Nanobody substitutions against Oceanicoccus LptA

The target is the lipopolysaccharide export system protein LptA from Oceanicoccus, possibly a single domain of it: MRHRLSYTLATLVLALLHQTSMALPEDSKLPINIQSDRASQKTNTDGEITEYFGNVLMTQGSLKISGDHIVVRSKNRKVISIVALGKPAHFEQQSDPAKAPIKADANKLDYRLKQDTVILSDNASIEQNGTTVTGQKIEYNIASEQVKAQGGKDESSRVQMVLIPETSSDTEASPTTENNNSKQP

The starting binder is a 120-residue nanobody (VHH): QVQLQESGGGLVQPGGSLRLSCAASGSILEIYEMGWYRQTPGNQRELVATIYSNGYIDYADSLKGRFTISRENAENTVYLQMNSLKPEDTAIYYCKYFLWGGGDPPDLYWGQGTQVTVSS

Predicted structure:
């Protein structure tokens, strides 16, 4: 009785944890927190403009954006756009702990919250698990994980992709013959 | 829509002075940064000076004291006064604006560049 109840309770908790993990909120729906050395805000007929200066760090769940200067436009207490500048500005996200984090750099980052899209401009690069894409402009959709890259006019600004091949050195020597252990269940 | 017009470059002797100007025109609703960068062959653009909308000014350390950035908000114009010029200051000077033009989110705009040559 106690073992079945304990097992049933643990299974239910594990199932709830699995459901919660698989149904984690998207970063774009979580609160935005911004830290900086200095800030100023003004209001115009189209809403509010808030500027953050110096060592700026923006977080939204697992999403992190850093830079030297971030401009936030909002209306009716709703953020419309976030533009980050830096040398470079940096973007990082790991919404799925089973995947390597996405990391990106560019001199300008444009986070369009309604489109769930980050647009990276000027010396843009994006990397995950060693695979790197560089270009003049990279568009990254957070929800679909789609990457679009565009080059510039110069040879150094053309789209480039660097793939890190999985080395076979771990299995290069001699593939072991099939395991002859017949005791396996 | 937004256009930047640079002027004031040219040839000058060591120890001389130049004043660069850059006027922004077109659809401009907010200006967040005005600044100057320079580029020598084979190198990346480097900061010379930036004025932020809150009045803070950032200079490259090596140029502080010789170069002065200023702005004229009524005409959307940024200036760079360059004094005690050295041959090492020879470069293409670019103005940069970070501004909102009313359409898409705020964006960066670069001038075409103006050559400054300090003869040796």
């Amino acid at each position: 009785m106690r073992h079945r109840l304990s097992y049933t309770l643990a299974t239910l908790v594990l199932a709830l944890l699995h459901q919660t993990s698989m149904a984690l909120p998207e970063d774009s729906k979580l609160p935005i927190n911004i830290q900086s050395d200095r800030a100023s805000q003004k209001t115009n007929t189209d809403g509010e403009i808030t500027e953050y200066f110096g060592n700026v760090l923006m977080t939204q769940g697992s999403l992190k954006i850093s830079g030297d200067h971030i401009v936030v436009r909002s209306k009716n207490r709703k953020v419309i756009s976030i533009v980050a500048l830096g040398k470079p500005a940096h973007f990082e996200q790991q919404s799925d702990p089973a995947k390597a984090p996405i990391k990106a750099d560019a001199n300008k980052l444009d986070y369009r919250l309604k489109q769930d899209t980050v647009i990276l401009s000027d010396n843009a690069s994006i990397e995950q698990n060693g695979t790197t894409v560089t270009g003049q402009k990279i568009e990254y959709n957070i929800a679909s994980e789609q990457v679009k890259a565009q080059g510039g006019k110069d040879e150094s600004s053309r789209v480039q992709m660097v793939l890190i091949p999985e080395t076979s050195s771990d299995t290069e020597a001699s593939p072991t013959t099939e395991n002859n252990n017949s005791k396996q269940p | 829509q937004v256009q930047l017009q640079e002027s004031g470059g040219g040839l000058v002797q060591p120890g001389g002075s130049l004043r660069l100007s850059c006027a922004a025109s077109g659809s401009i609703l907010e200006i967040y940064e005005m600044g100057w960068y320079r580029q020598t062959p084979g190198n990346q653009r480097e900061l010379v000076a930036t004025i932020y909308s809150n009045g803070y000014i950032d200079y490259a350390d090596s140029l502080k004291g010789r170069f002065t950035i200023s702005r004229e908000n009524a005409e959307n114009t940024v200036y760079l006064q360059m004094n005690s010029l050295k041959p090492e200051d020879t470069a293409i000077y670019y103005c940069k604006y970070f501004l909102w033009g009313g359409g898409d989110p705020p964006d960066l705009y670069w001038g075409q560049g103006t050559q400054v040559t300090v003869s040796s």

The site lies mostly on strands of LptA. It includes the hydrophobic residues I49, F53, V71, V83 and L85, the basic residues R38, K42, R73, K108 and R112, and E51, H69, S81 and D110. Loops contribute N44, D46 and K87. Numbering runs sequentially along each chain, not by an antibody scheme.

All structures and binding effects here come from computation, and none has been measured. Each variant carries one nanobody substitution and is compared with the template, the best design up to that point.

Variant 1. Y32F changes a CDR1 tyrosine that lies against target I49, E51 and V71. The variant is predicted to bind much more tightly and becomes the template. F32 touches the same three residues, while nanobody P105 loses its contact with target S81. The contacts do not explain the gain, but a ring without a hydroxyl may be easier to bury beside two hydrophobic side chains.

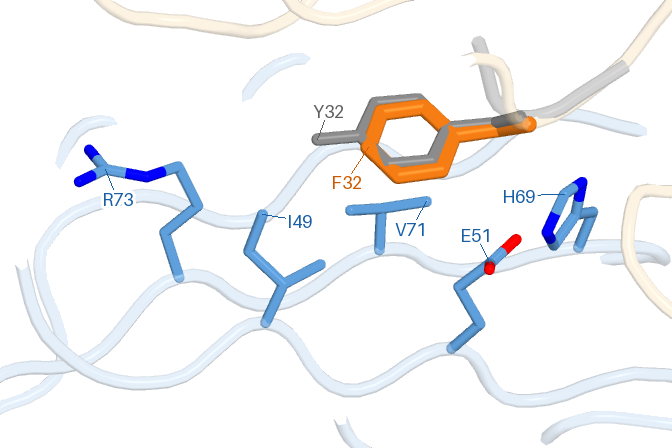
Y32F beside target I49, E51, H69, V71 and R73, with the old side chain in gray, the new one in orange and target residues in blue. Each close-up shows one of several predicted models, with close polar atoms joined by dashes; a bond that most other predictions lack is treated as absent in the text.

Variant 2. S53T adds a methyl group to a CDR2 serine that hydrogen bonds to target E51. The substitution is predicted to weaken binding and is not kept. T53 only grazes E51, and two other links disappear: nanobody Q44 to target N123, and nanobody D58 to target K87. The branched side chain probably has trouble placing its hydroxyl where serine does.

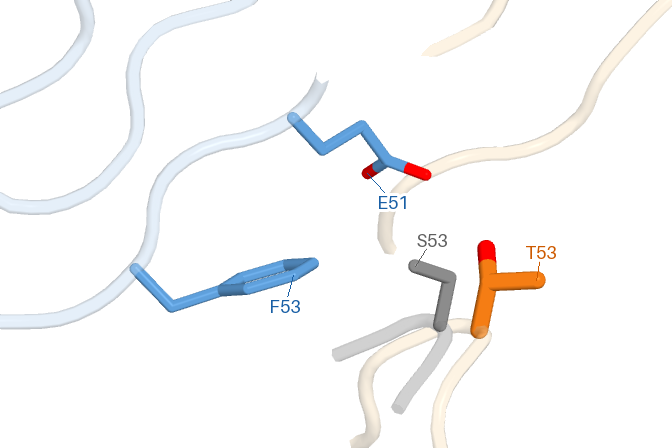
S53T with target E51 and F53.

Variant 3. N54D puts a negative charge on a CDR2 residue that rests against target F53. The predicted effect is large and positive, and D54 joins F32 in the template. The aspartate keeps the F53 contact and adds a salt bridge to target R38, while nanobody P105 picks up target R112. Aspartate has nearly the shape of asparagine, so the charge pairing is the likely source of the gain. The Q44 and D58 links are lost here too, which suggests that they matter little.

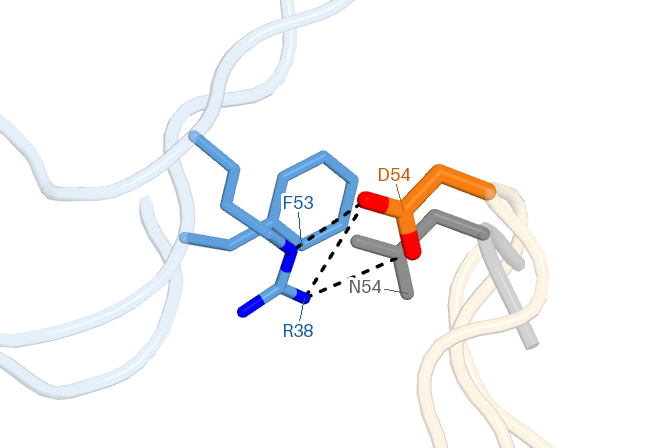
N54D with target R38 and F53.

Variant 4. E30F replaces a CDR1 glutamate that forms a salt bridge with target K42 and touches I49. Predicted binding is about the same, so the template keeps E30. The phenylalanine lies against both K42 and I49. Either the new packing offsets the lost charge pair, or that pair contributes little.

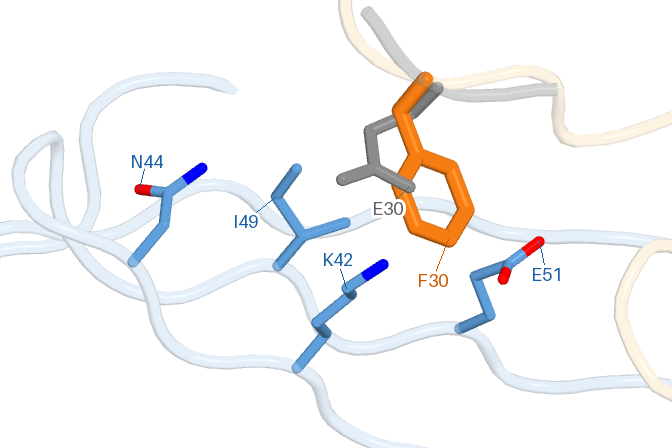
E30F with target K42, N44, I49 and E51.

Variant 5. P106R alters a CDR3 proline that sits against target R73 and V83. This variant is predicted to bind more weakly and is set aside. R106 makes no lasting contact with the target, and its neighbor P105 comes away from target D110 and R112. A long, positive side chain is probably a poor match for a spot next to R73, and the loop may also depend on the rigidity of proline.

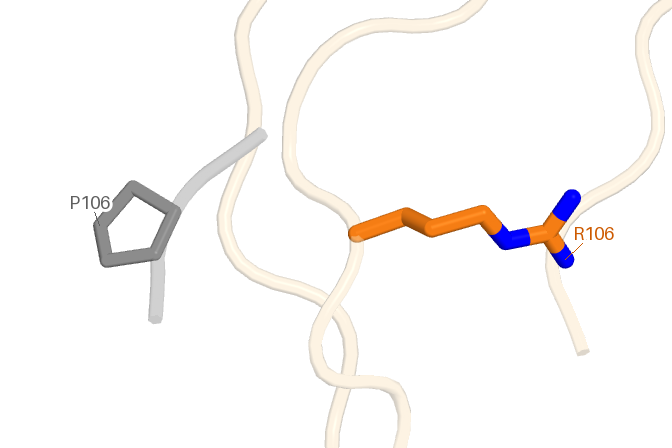
P106R with the old binder laid onto the new pose, where no target residue is close enough to be drawn.

Variant 6. G102I gives a bulky side chain to a CDR3 glycine that only brushes target D46. No clear change in binding is predicted, and G102 stays. The isoleucine finds no stable partner on the target. Nanobody P105 again loses target D110 and R112, so that loss alone is unlikely to explain the P106R result.

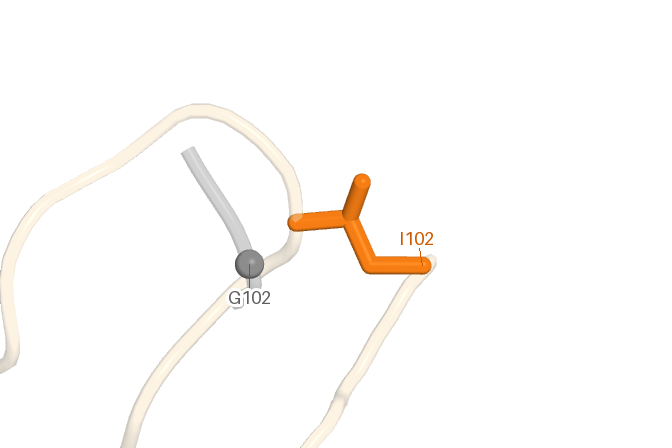
G102I, with no target residue near enough to be drawn.

Variant 7. F32V shrinks the CDR1 side chain that covers target I49, E51 and V71. It is predicted to impair binding severely, and the template retains F32. Valine still touches E51 and V71 and gains target H69, but it no longer reaches I49. A new salt bridge from nanobody D104 to target R73 does not make up the difference. The short, branched side chain probably leaves this patch underfilled.

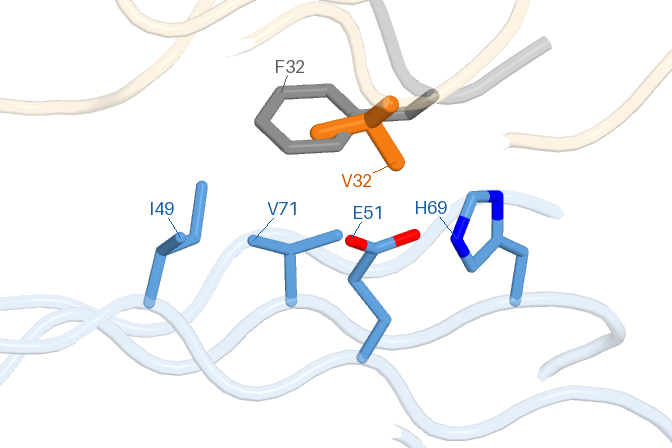
F32V with target I49, E51, H69 and V71.

Variant 8. P105S exchanges a CDR3 proline that lies against target D110 and R112. The substitution is predicted to improve binding and is carried forward with F32 and D54. S105 hydrogen bonds to both residues. Next to it, nanobody D104 gains a backbone hydrogen bond to target R73 and a salt bridge to R112. A hydroxyl likely suits these two charged partners better than a nonpolar ring, and the freer backbone may help the loop settle.

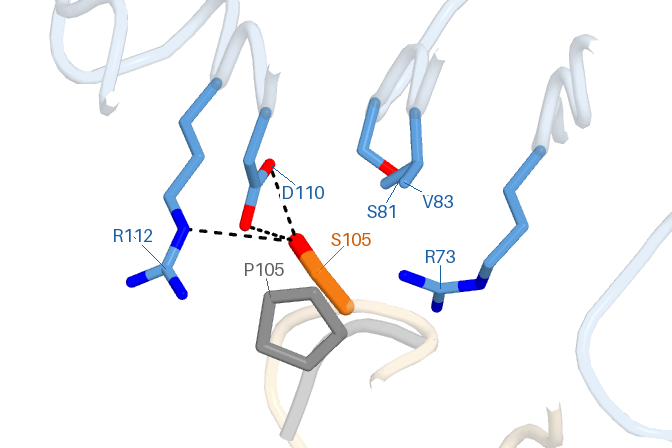
P105S with target R73, S81, V83, D110 and R112.

Variant 9. D54N restores the original CDR2 asparagine in place of the aspartate that pairs with target R38 and touches F53. The predicted effect is strongly negative, so D54 remains. N54 keeps the F53 contact but loses the salt bridge. Elsewhere, nanobody D58 regains target K87, D104 trades its R112 salt bridge for a backbone hydrogen bond to target S81, and P106 touches target V71. The result mirrors variant 3 and again points to the charge at position 54.

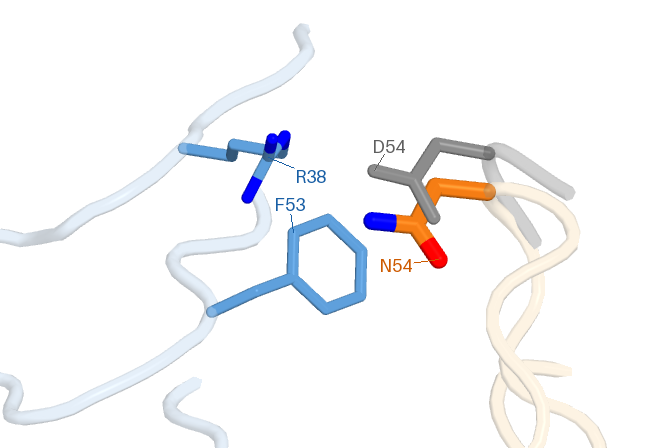
D54N with target R38 and F53.

Variant 10. F32L puts an aliphatic side chain in place of the ring that contacts target I49, E51 and V71. Predicted binding is essentially unchanged, and F32 is retained. Leucine touches E51 and V71 but not I49. In CDR3, W100 gains target N44, D104 moves from target R112 to I80 and S81, and P106 loses target R73. Since leucine does without I49, the trouble with valine more likely lies in its size or branching than in that one contact.

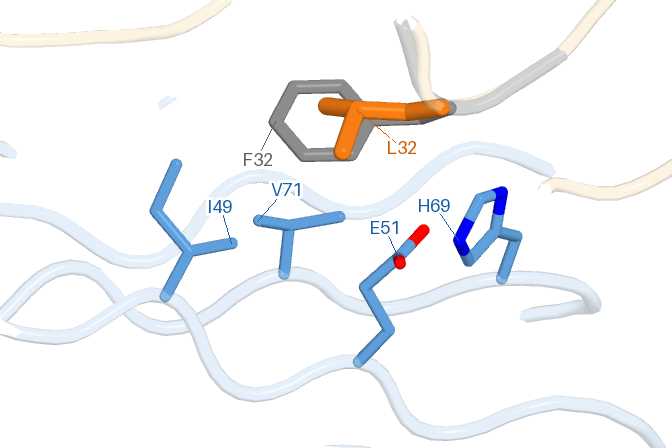
F32L with target I49, E51, H69 and V71.

Variant 11. F32M places a flexible side chain at the same CDR1 position, where phenylalanine meets target I49, E51 and V71. The variant is predicted to bind about as tightly as the template and does not replace it. Methionine reaches all three residues as well as target H69. Nanobody D104 shifts from target R112 to S81, and P106 from target R73 to V71. The position appears to need nonpolar bulk, though not necessarily an aromatic ring.

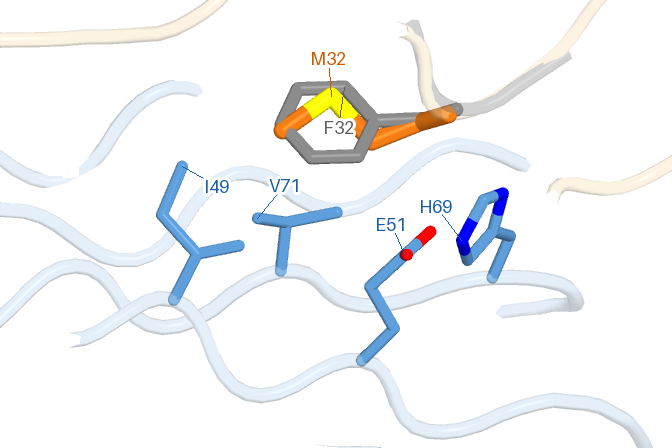
F32M with target I49, E51, H69 and V71.

Variant 12. E30S shortens the CDR1 glutamate that pairs with target K42 and rests on I49. The predicted effect is neutral, and E30 stays. Serine makes only glancing contact with target N44 and I49. With the salt bridge gone and little packing to replace it, the result suggests that position 30 adds little to the interface.

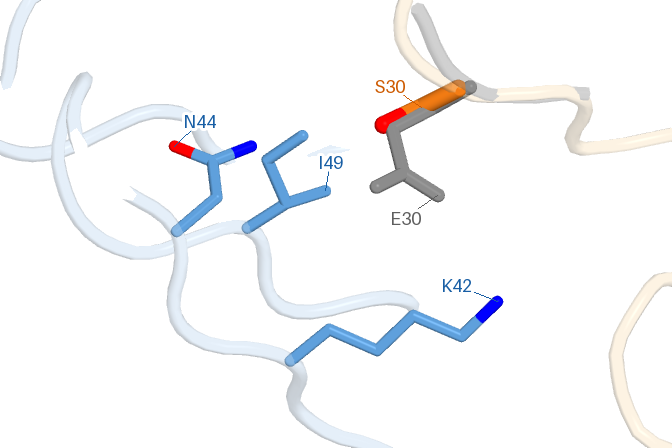
E30S with target K42, N44 and I49.

Variant 13. L29T makes a smaller, polar residue of a CDR1 leucine that just grazes target D46. It is predicted neither to boost nor to diminish binding, and it is not adopted. T29 has a similarly faint contact, now with target N44. The position probably lies too far out on the rim to matter much.

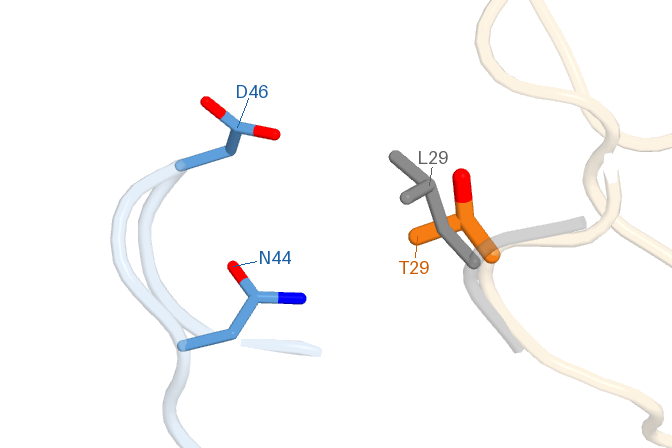
L29T with target N44 and D46.

Variant 14. L29Y installs a large aromatic residue at the same position, where leucine hardly touches target D46. Predicted binding stays level, and the template keeps L29. Tyrosine also only skims D46, so the extra bulk seems to find no surface to cover.

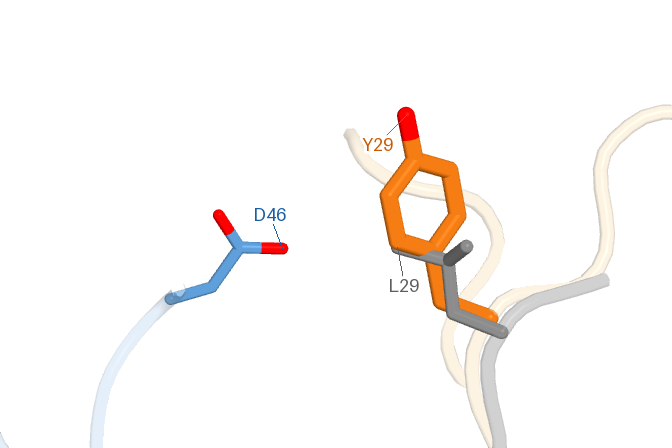
L29Y with target D46.

Variant 15. D104E lengthens a CDR3 aspartate that has a backbone hydrogen bond to target R73 and a salt bridge to R112. The predicted effect is negligible, so D104 is kept. E104 preserves the backbone bond, lies against R112 without the salt bridge, and hydrogen bonds to target Q115. One polar contact may simply stand in for another. Variants 10 and 11 also lose this salt bridge at no clear predicted cost.

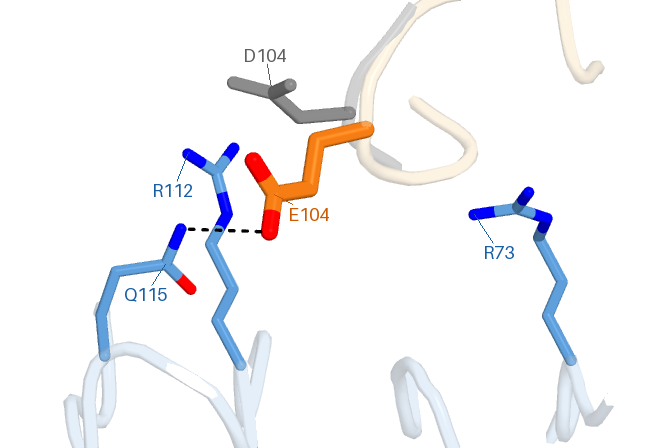
D104E with target R73, R112 and Q115.

Variant 16. S53K introduces a long, positive side chain where the CDR2 serine hydrogen bonds to target E51. The substitution is predicted to diminish binding sharply and is dropped. K53 does form a salt bridge with E51, while nanobody D104 gains a backbone hydrogen bond to target S81 and P106 touches target V71. These contacts do not account for the loss. Taken with S53T, the result suggests that there is room only for a small residue, and nearby target K42 may also repel the lysine.

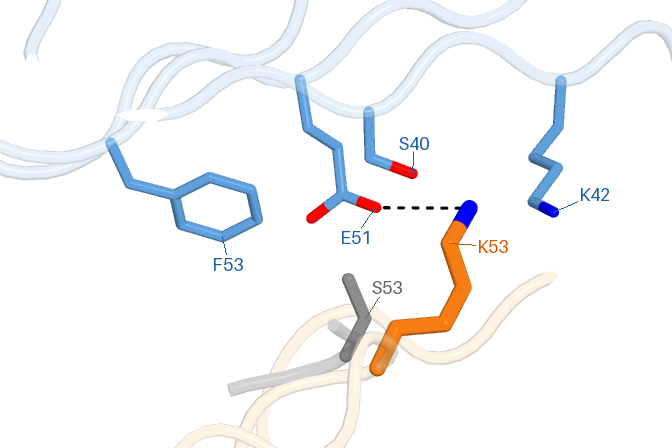
S53K with target S40, K42, E51 and F53.

Variant 17. D54S substitutes a small, neutral residue for the CDR2 aspartate that pairs with target R38 and lies against F53. This variant is predicted to bind far more weakly, and the template is unchanged. S54 still touches F53 but makes no salt bridge. As with asparagine, a polar group without the charge appears to be insufficient.

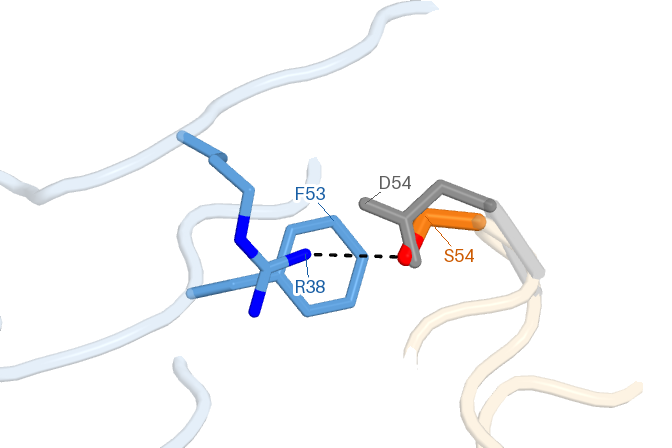
D54S with target R38 and F53.

The best design is variant 8, Y32F+N54D+P105S. It is predicted to bind much more tightly than the starting nanobody, and its interface is modelled with confidence.

Its sequence is: QVQLQESGGGLVQPGGSLRLSCAASGSILEIFEMGWYRQTPGNQRELVATIYSDGYIDYADSLKGRFTISRENAENTVYLQMNSLKPEDTAIYYCKYFLWGGGDSPDLYWGQGTQVTVSS

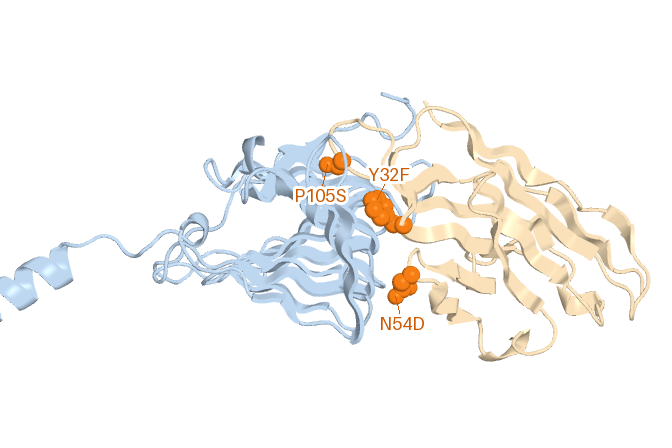
The whole final complex, with the target in pale blue, the binder in pale orange and the side chains that differ from the start as orange spheres.

Against this target, the predictions favor a sizeable nonpolar side chain at nanobody position 32, over target I49, E51 and V71. Phenylalanine, leucine and methionine do about equally well, while tyrosine and valine do much worse. In CDR2, they favor aspartate at 54 facing target R38, and serine at 53 hydrogen bonding to target E51. In CDR3, they favor serine at 105 against target D110 and R112, followed by proline at 106 on target R73 and V83.

The modelled interface also rests on nanobody residues that are never varied here. E33 and Y52 meet target H69, Y56 lies on R38, F98 covers H69, V71, V83 and L85, W100 touches D46, I49 and R73, and D107 and L108 engage K108. Nanobody positions 29, 30, 102 and 104 tolerate the substitutions tried but gain nothing from them.

The predictions argue against removing the charge at 54, enlarging 53, shrinking 32 to valine or placing arginine at 106. They also caution against judging a design by its salt bridges alone: the one to target R38 appears important, those to K42 and R112 appear dispensable, and the one from K53 to target E51 comes with much weaker predicted binding.